How does a binder take hold of a surface that is partly greasy and partly charged? At this site, nonpolar side chains from a helix and a loop lie beside strands bearing glutamate and lysine, so a partner must cover hydrocarbon without leaving polar groups unpaired. The target is RsmD, a 16S rRNA (guanine(966)-N(2))-methyltransferase from Alphaproteobacteria, and the binder is a nanobody. Every structure and binding change here is computed, reflecting how a predictive model rates each variant's interface, and nothing is measured.

The target sequence is: MRIISGQYRGRKLLSPSNQDIRPTSDRMRETMFNILSHAPISLTGANVLDVFAGTGALGLEALSRGAAHVTFFDKHRPSLDLVKRNIALLQAEKKTRIKCVSAPILPRPTAQFNFIFLDPPYNLNVINETIISLKKSGYMAKDCLVIAEYAAANPIEFPDFLKVSTEKTYGEAHFSFLEVIS

The starting nanobody is: QVQLVESGGGSVQAGGSLRLSCAASGYTSSINVFGWFRQAPGKEREGVAALLTENGRTYYADSVKGRFTVSLDNAKNTVYLQMNSLKPEDTALYYCAATTDDYAFLFLPESYSYWGQGTQVTVSA

In silico complex, binder last:
Amino acid sequence: MRIISGQYRGRKLLSPSNQDIRPTSDRMRETMFNILSHAPISLTGANVLDVFAGTGALGLEALSRGAAHVTFFDKHRPSLDLVKRNIALLQAEKKTRIKCVSAPILPRPTAQFNFIFLDPPYNLNVINETIISLKKSGYMAKDCLVIAEYAAANPIEFPDFLKVSTEKTYGEAHFSFLEVIS
Amino acid sequence: QVQLVESGGGSVQAGGSLRLSCAASGYTSSINVFGWFRQAPGKEREGVAALLTENGRTYYADSVKGRFTVSLDNAKNTVYLQMNSLKPEDTALYYCAATTDDYAFLFLPESYSYWGQGTQVTVSA
């Protein structure tokens, strides 16, 4: 796995030691972030949340492309240890934060986020519950963009407070880019 | 290259209905998103409806949701906008738009490469 663009471009990230942690492919991340580069809000200076961090590849790509700060949630300790090691490789400790969180159960937020990534394992059907919890707990900034990845075979109807800004199918994965209705 | 030609505009009284058509020609198999936009005098062009050709999903601006329906006839390469319960606020020049890009920001005119000339819809009080 490699950082695709930005200040850490070409840096190799540590891969999972077991198959319980499934990383998003470099090509899928490239597609997602190319779409984001045309979005009406910019990653530059943004506060980012990676809710199902896994390896941290999504959050670290956002950091590389100019996010000011990235917070990583995951419920699995091996995933968080891997994220911590990848942060250390990039010397990005000052711009990152890790917390053990079992979404959709969320702690009280310490910040609001401009970008929120939701890439749970496909066998967990938790995207809408997590979105509702994020909204209710106060995680979403006024101009927040939520990026949800889910199985293309299992389409999702999102809550009414979000509108689909764009979407993309890549193989068996589907990405929805969701804006908060103000 | 894609060409789009709208038709079906006209004058109608408030509460009435119109059906707009947009006939696509050229490299139509490459079209991934159709959009309907409108522009009232003195206002910016705004997105009204979008249809994704891959999966048939449709999206609507809040101002028209429940009143307007977008659909596609693949055999005729024609997208339709059924406009019901029309209001004077719906008076505008209506444009069909398309992109061959494999995504679009649905209500952002800059995401669309191909545009029709527009068809006028006028709704009387």

Residues are numbered sequentially along each chain, without an antibody numbering scheme. Each design makes one replacement in the reference, meaning the best binder so far, which at first is the starting nanobody.

Is p.Val33Leu, in the binder's CDR1, a predicted improvement or a regression? A regression. Val33 has no steady contact with the target, yet with leucine the complex can no longer be modelled with confidence. No lost contact explains this, though the residue may help support the binding loops.

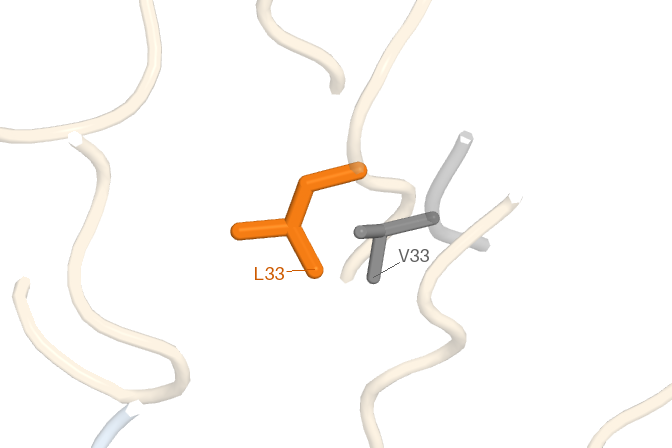
The p.Val33Leu replacement has no target residue close enough to draw; close-ups show the old side chain in gray, the new in orange and target residues in blue. Only one of the repeated predictions is pictured each time, with dashes for its possible hydrogen bonds; the text counts only contacts that most of the models share.

Imagine a binder differing only by p.Asn32Tyr, also in CDR1: how does its predicted affinity compare? It is roughly unchanged. Asn32 makes no lasting contact, whereas tyrosine hydrogen-bonds to the backbone of target Glu167. The binder's Leu106 also gains contact with target Thr166, but its Tyr103 loses a hydrogen bond to target His38. These changes may cancel, and the reference stays.

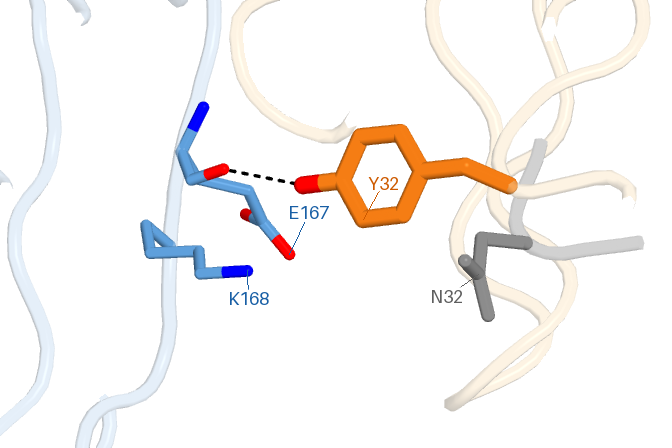
The p.Asn32Tyr replacement is shown with target Glu167 and Lys168.

Suppose we introduce p.Tyr59Phe in CDR2: is binding predicted to drop? Yes, steeply. Tyr59 rests against target Val164 and Glu167 and hydrogen-bonds to that glutamate. Phenylalanine removes only the hydroxyl, and no reliable pose remains, which suggests that this hydrogen bond matters greatly.

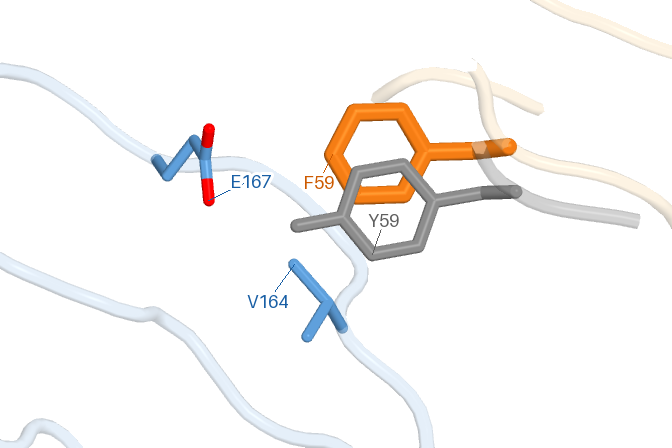
The p.Tyr59Phe replacement is shown with target Val164 and Glu167.

Does p.Phe105Arg, in CDR3, improve or worsen predicted binding? It worsens it greatly. Phe105 nestles among target Ile35, His38, Ala39, Pro40, Ser165 and Thr166, and the arginine variant has no dependable placement. A flexible, charged chain probably suits this largely nonpolar pocket poorly.

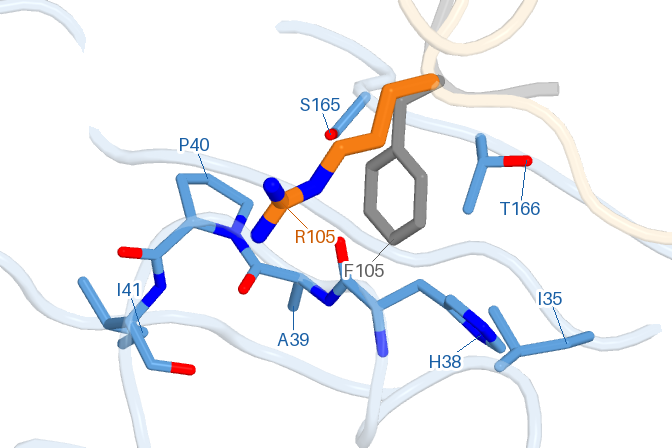
The p.Phe105Arg variant, laid onto the earlier design's pose, is shown with target Ile35, His38, Ala39, Pro40, Ile41, Ser165 and Thr166.

How does predicted affinity compare with p.Ala104Thr, one step back along CDR3? It is much lower. Ala104 makes a backbone hydrogen bond to target Thr166, and with threonine the docking becomes uncertain. Where a main chain approaches so closely, there may be no room for a branched side chain.

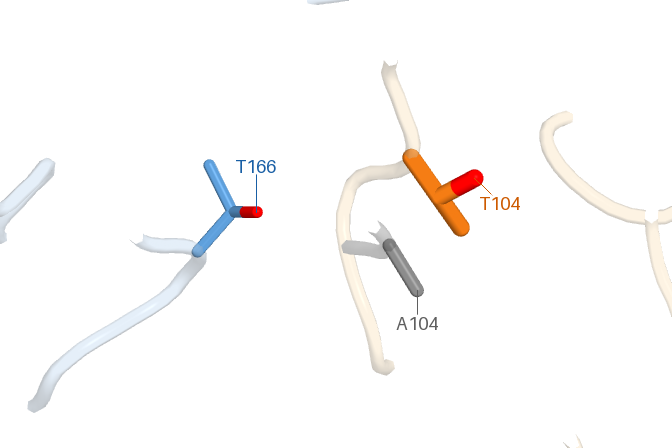
The p.Ala104Thr replacement is shown with target Thr166.

Is binding predicted to drop with p.Val33Ile in CDR1? Yes. Isoleucine keeps valine's branching, but like leucine it yields no trustworthy pose. With no target contact to lose, the cause is unclear, although both larger residues might crowd the binder's own structure.

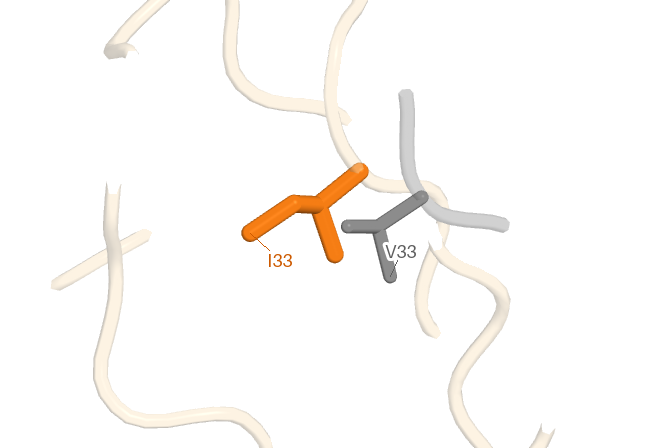
The p.Val33Ile replacement is shown, with no target residue near enough to draw.

Is p.Arg57Gln, in CDR2, a step forward or back for predicted binding? A long step back. Arg57 lies against target Glu167 and forms a salt bridge with it, while the glutamine variant finds no settled position. Shorter and neutral, glutamine presumably fails to replace that pairing.

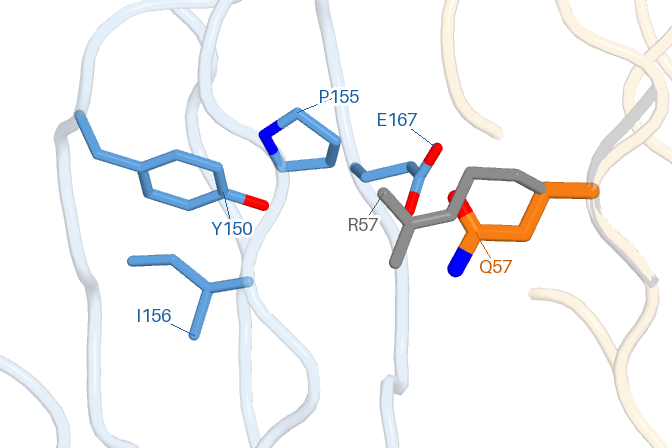
The p.Arg57Gln variant, laid onto the earlier design's pose, is shown with target Tyr150, Pro155, Ile156 and Glu167.

Picture the reference with only p.Phe105Tyr in CDR3: how does its predicted affinity compare? It is higher. The ring keeps its contacts with target Ile35, His38, Ala39, Ser165 and Thr166, loses Pro40, and adds a hydrogen bond to the backbone of Ile35. The hydroxyl seems to satisfy a polar group within the greasy pocket. This design becomes the reference.

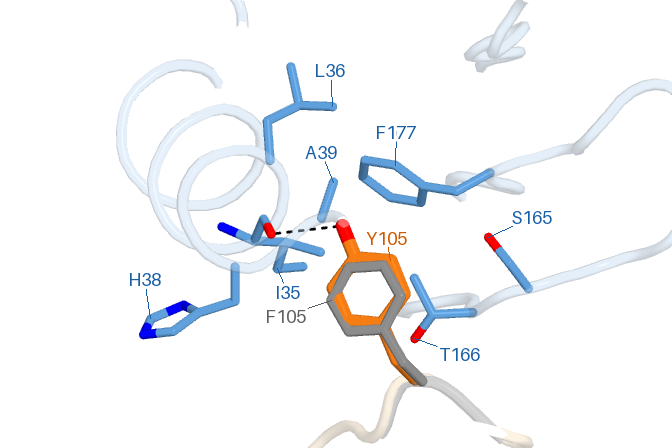
The p.Phe105Tyr replacement is shown with target Ile35, Leu36, His38, Ala39, Ser165, Thr166 and Phe177.

Assume p.Tyr59Trp is introduced in CDR2: is binding expected to fall? Yes, sharply. Tyrosine covers target Val164 and hydrogen-bonds to Glu167, but the tryptophan variant cannot be placed with any certainty. Indole can donate a hydrogen bond, though probably not from where the hydroxyl sits.

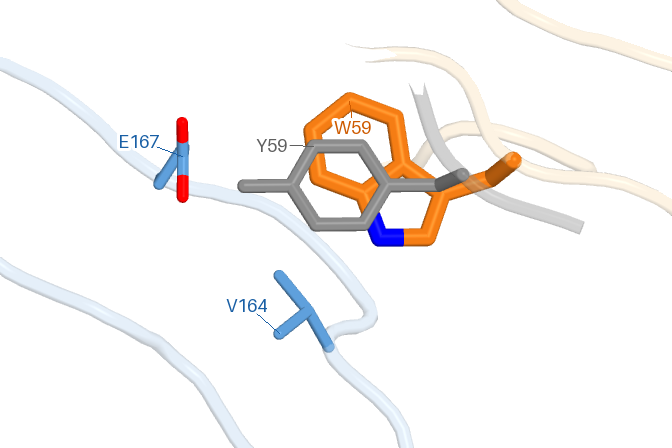
The p.Tyr59Trp replacement is shown with target Val164 and Glu167.

Is p.Arg57His, in CDR2, a predicted improvement or a regression? Neither; it performs on par. The salt bridge to target Glu167 gives way to a hydrogen bond and close packing, and the binder's Asp102 gains a backbone hydrogen bond to target Lys168. A salt bridge thus appears dispensable, although the contacts do not reveal why histidine serves where glutamine does not. The reference keeps arginine.

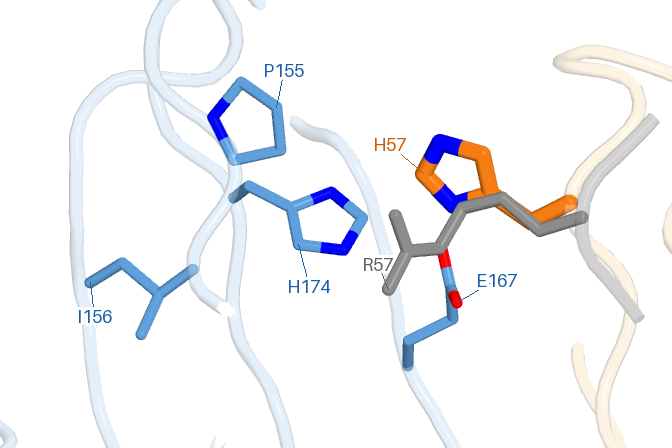
The p.Arg57His replacement is shown with target Pro155, Ile156, Glu167 and His174.

What happens to predicted affinity with p.Tyr105Ile in CDR3? It falls far below that of the reference. Tyrosine fills the pocket and bonds to the backbone of target Ile35, whereas isoleucine gives no credible complex. Being nonpolar seems insufficient without a ring's reach and flat face.

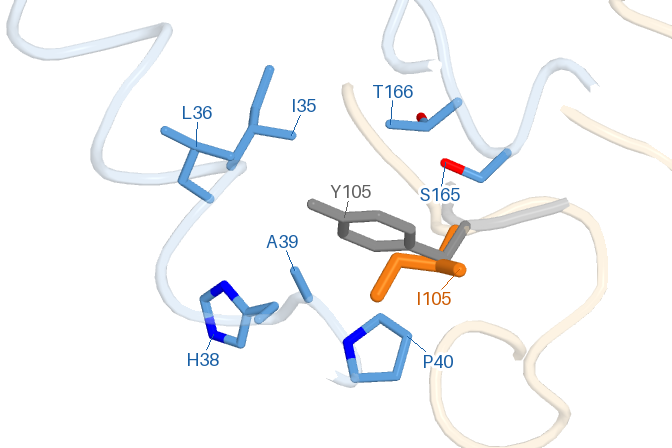
The p.Tyr105Ile variant, laid onto the earlier design's pose, is shown with target Ile35, Leu36, His38, Ala39, Pro40, Ser165 and Thr166.

Is binding predicted to drop with p.Tyr105Asp at the same position? Yes, heavily. Tyrosine's contacts, from target Ile35 across to Thr166, give way to an unresolved pose. Aspartate is short, cannot ordinarily donate a hydrogen bond, and would likely pay dearly for burying its charge.

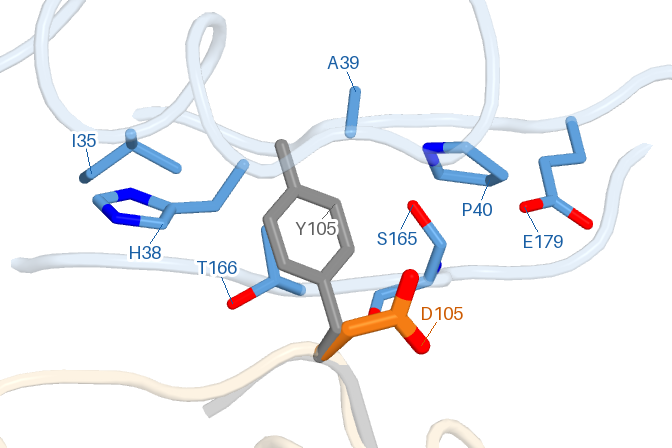
The p.Tyr105Asp variant, laid onto the earlier design's pose, is shown with target Ile35, His38, Ala39, Pro40, Ser165, Thr166 and Glu179.

Does p.Tyr105Met count as a predicted gain or a loss? A large loss. Methionine is long and nonpolar, yet no convincing arrangement replaces tyrosine's fit between the target's helix and strand. Since phenylalanine holds this pocket without a hydroxyl, the missing ring is the likelier cause.

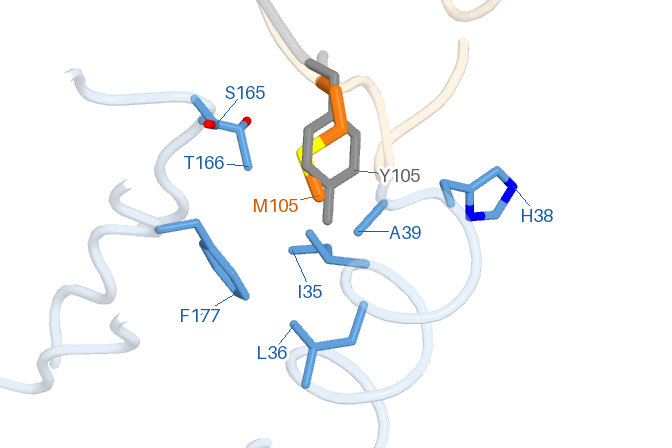
The p.Tyr105Met replacement is shown with target Ile35, Leu36, His38, Ala39, Ser165, Thr166 and Phe177.

Imagine the reference with p.Tyr105Trp: how does its predicted affinity compare? It is higher. Tryptophan keeps tyrosine's contacts, including the hydrogen bond to the backbone of target Ile35, recovers Pro40 and reaches Leu145 and Phe177. Elsewhere, the binder's framework Asp62 meets target Ile181, while its Phe107 leaves target Lys163. The larger ring apparently fills the pocket better while still offering a donor, and this design becomes the reference.

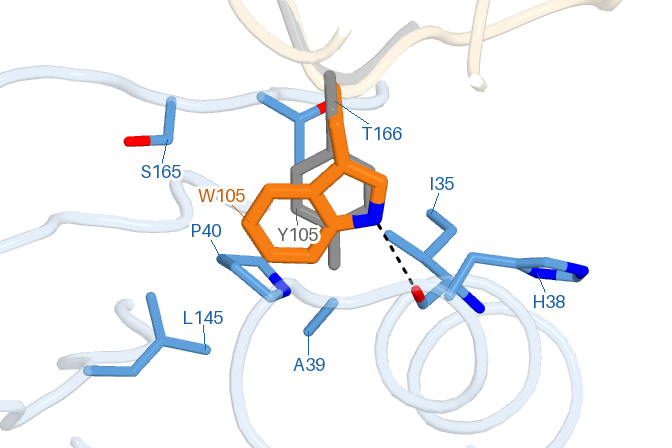
The p.Tyr105Trp replacement is shown with target Ile35, His38, Ala39, Pro40, Leu145, Ser165 and Thr166.

Suppose p.Leu52Tyr is introduced in CDR2: is binding predicted to drop? No, it is predicted to stay level. Both residues lean on target Glu167, and the hydroxyl adds no bond to the target, so the extra bulk seems merely tolerated. Leucine stays.

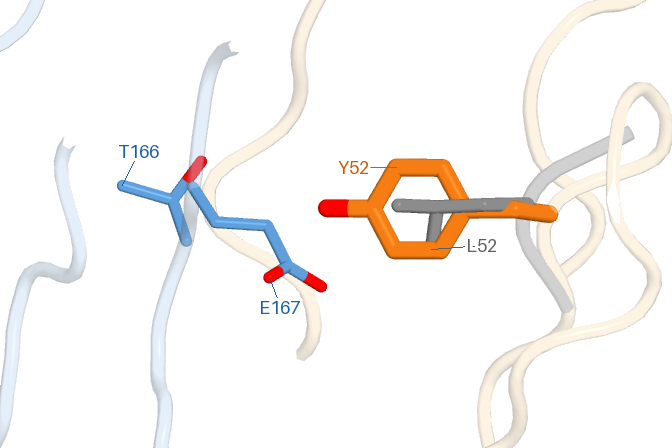
The p.Leu52Tyr replacement is shown with target Thr166 and Glu167.

Is p.Leu106Phe, in CDR3, a predicted improvement or a regression? An improvement. Leu106 touches target Ser165 and pairs with it backbone to backbone. Phenylalanine preserves that hydrogen bond and also spreads over target Val164 and Thr166, plausibly covering more of the strand. This design becomes the reference.

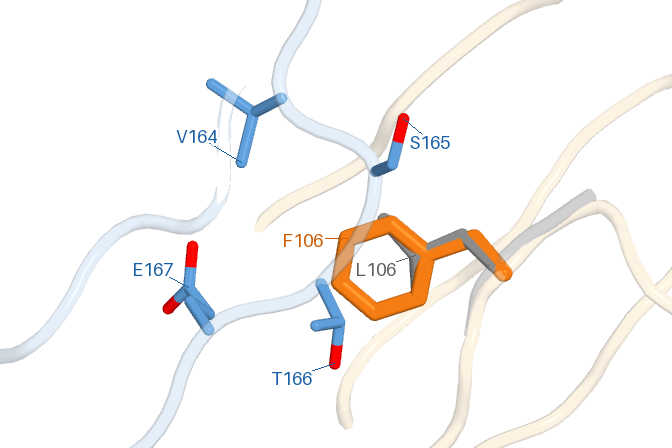
The p.Leu106Phe replacement is shown with target Val164, Ser165, Thr166 and Glu167.

How does predicted affinity compare when p.Tyr59Trp is made in this reference? It is lower. Tryptophan now does settle against target Val164 and Glu167, but tyrosine's hydrogen bond to the glutamate is gone, and the binder's Asp62 loses target Ile181. The altered CDR3 may steady the complex, yet packing alone still seems a poor substitute for the hydroxyl. Tyrosine stays.

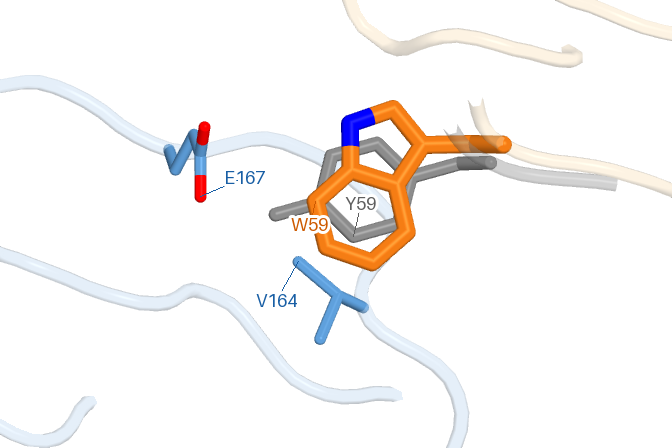
The p.Tyr59Trp replacement is shown with target Val164 and Glu167.

The best design overall carries p.Phe105Trp, reached by way of tyrosine, and p.Leu106Phe. It is predicted to bind far better than the starting nanobody, with moderate confidence in the modelled interface.

Its sequence is: QVQLVESGGGSVQAGGSLRLSCAASGYTSSINVFGWFRQAPGKEREGVAALLTENGRTYYADSVKGRFTVSLDNAKNTVYLQMNSLKPEDTALYYCAATTDDYAWFFLPESYSYWGQGTQVTVSA

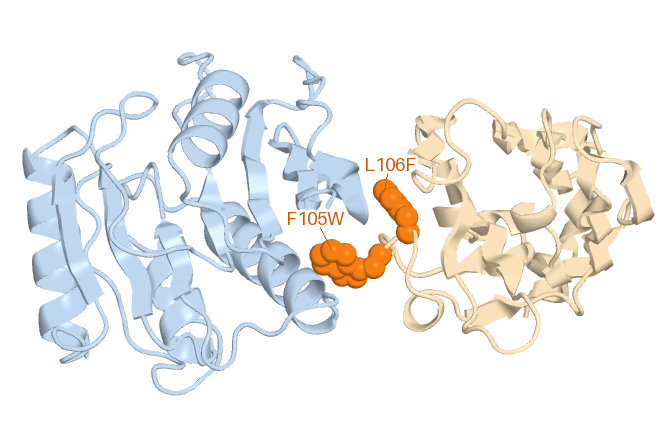
The whole final complex is shown with the target in pale blue, the binder in pale orange and the side chains that differ from the start as orange spheres.

So what does this target want from a binder? The predictions favor a large aromatic at binder position 105, ideally tryptophan, filling the pocket around target Ile35 and hydrogen-bonding to its backbone. Beside it, they favor a small alanine at 104 and phenylalanine at 106, whose backbones bond to target Thr166 and Ser165. Target Glu167 is best served by tyrosine at binder position 59 and arginine or histidine at 57, while the binder's Asp102, never varied here, pairs with target Lys168. Binder positions 32 and 52 accept tyrosine without predicted benefit. The predictions argue against charged or nonaromatic residues at 105, threonine at 104, glutamine at 57, giving up the hydroxyl at 59, and enlarging the binder's Val33, even though it makes no steady contact with the target.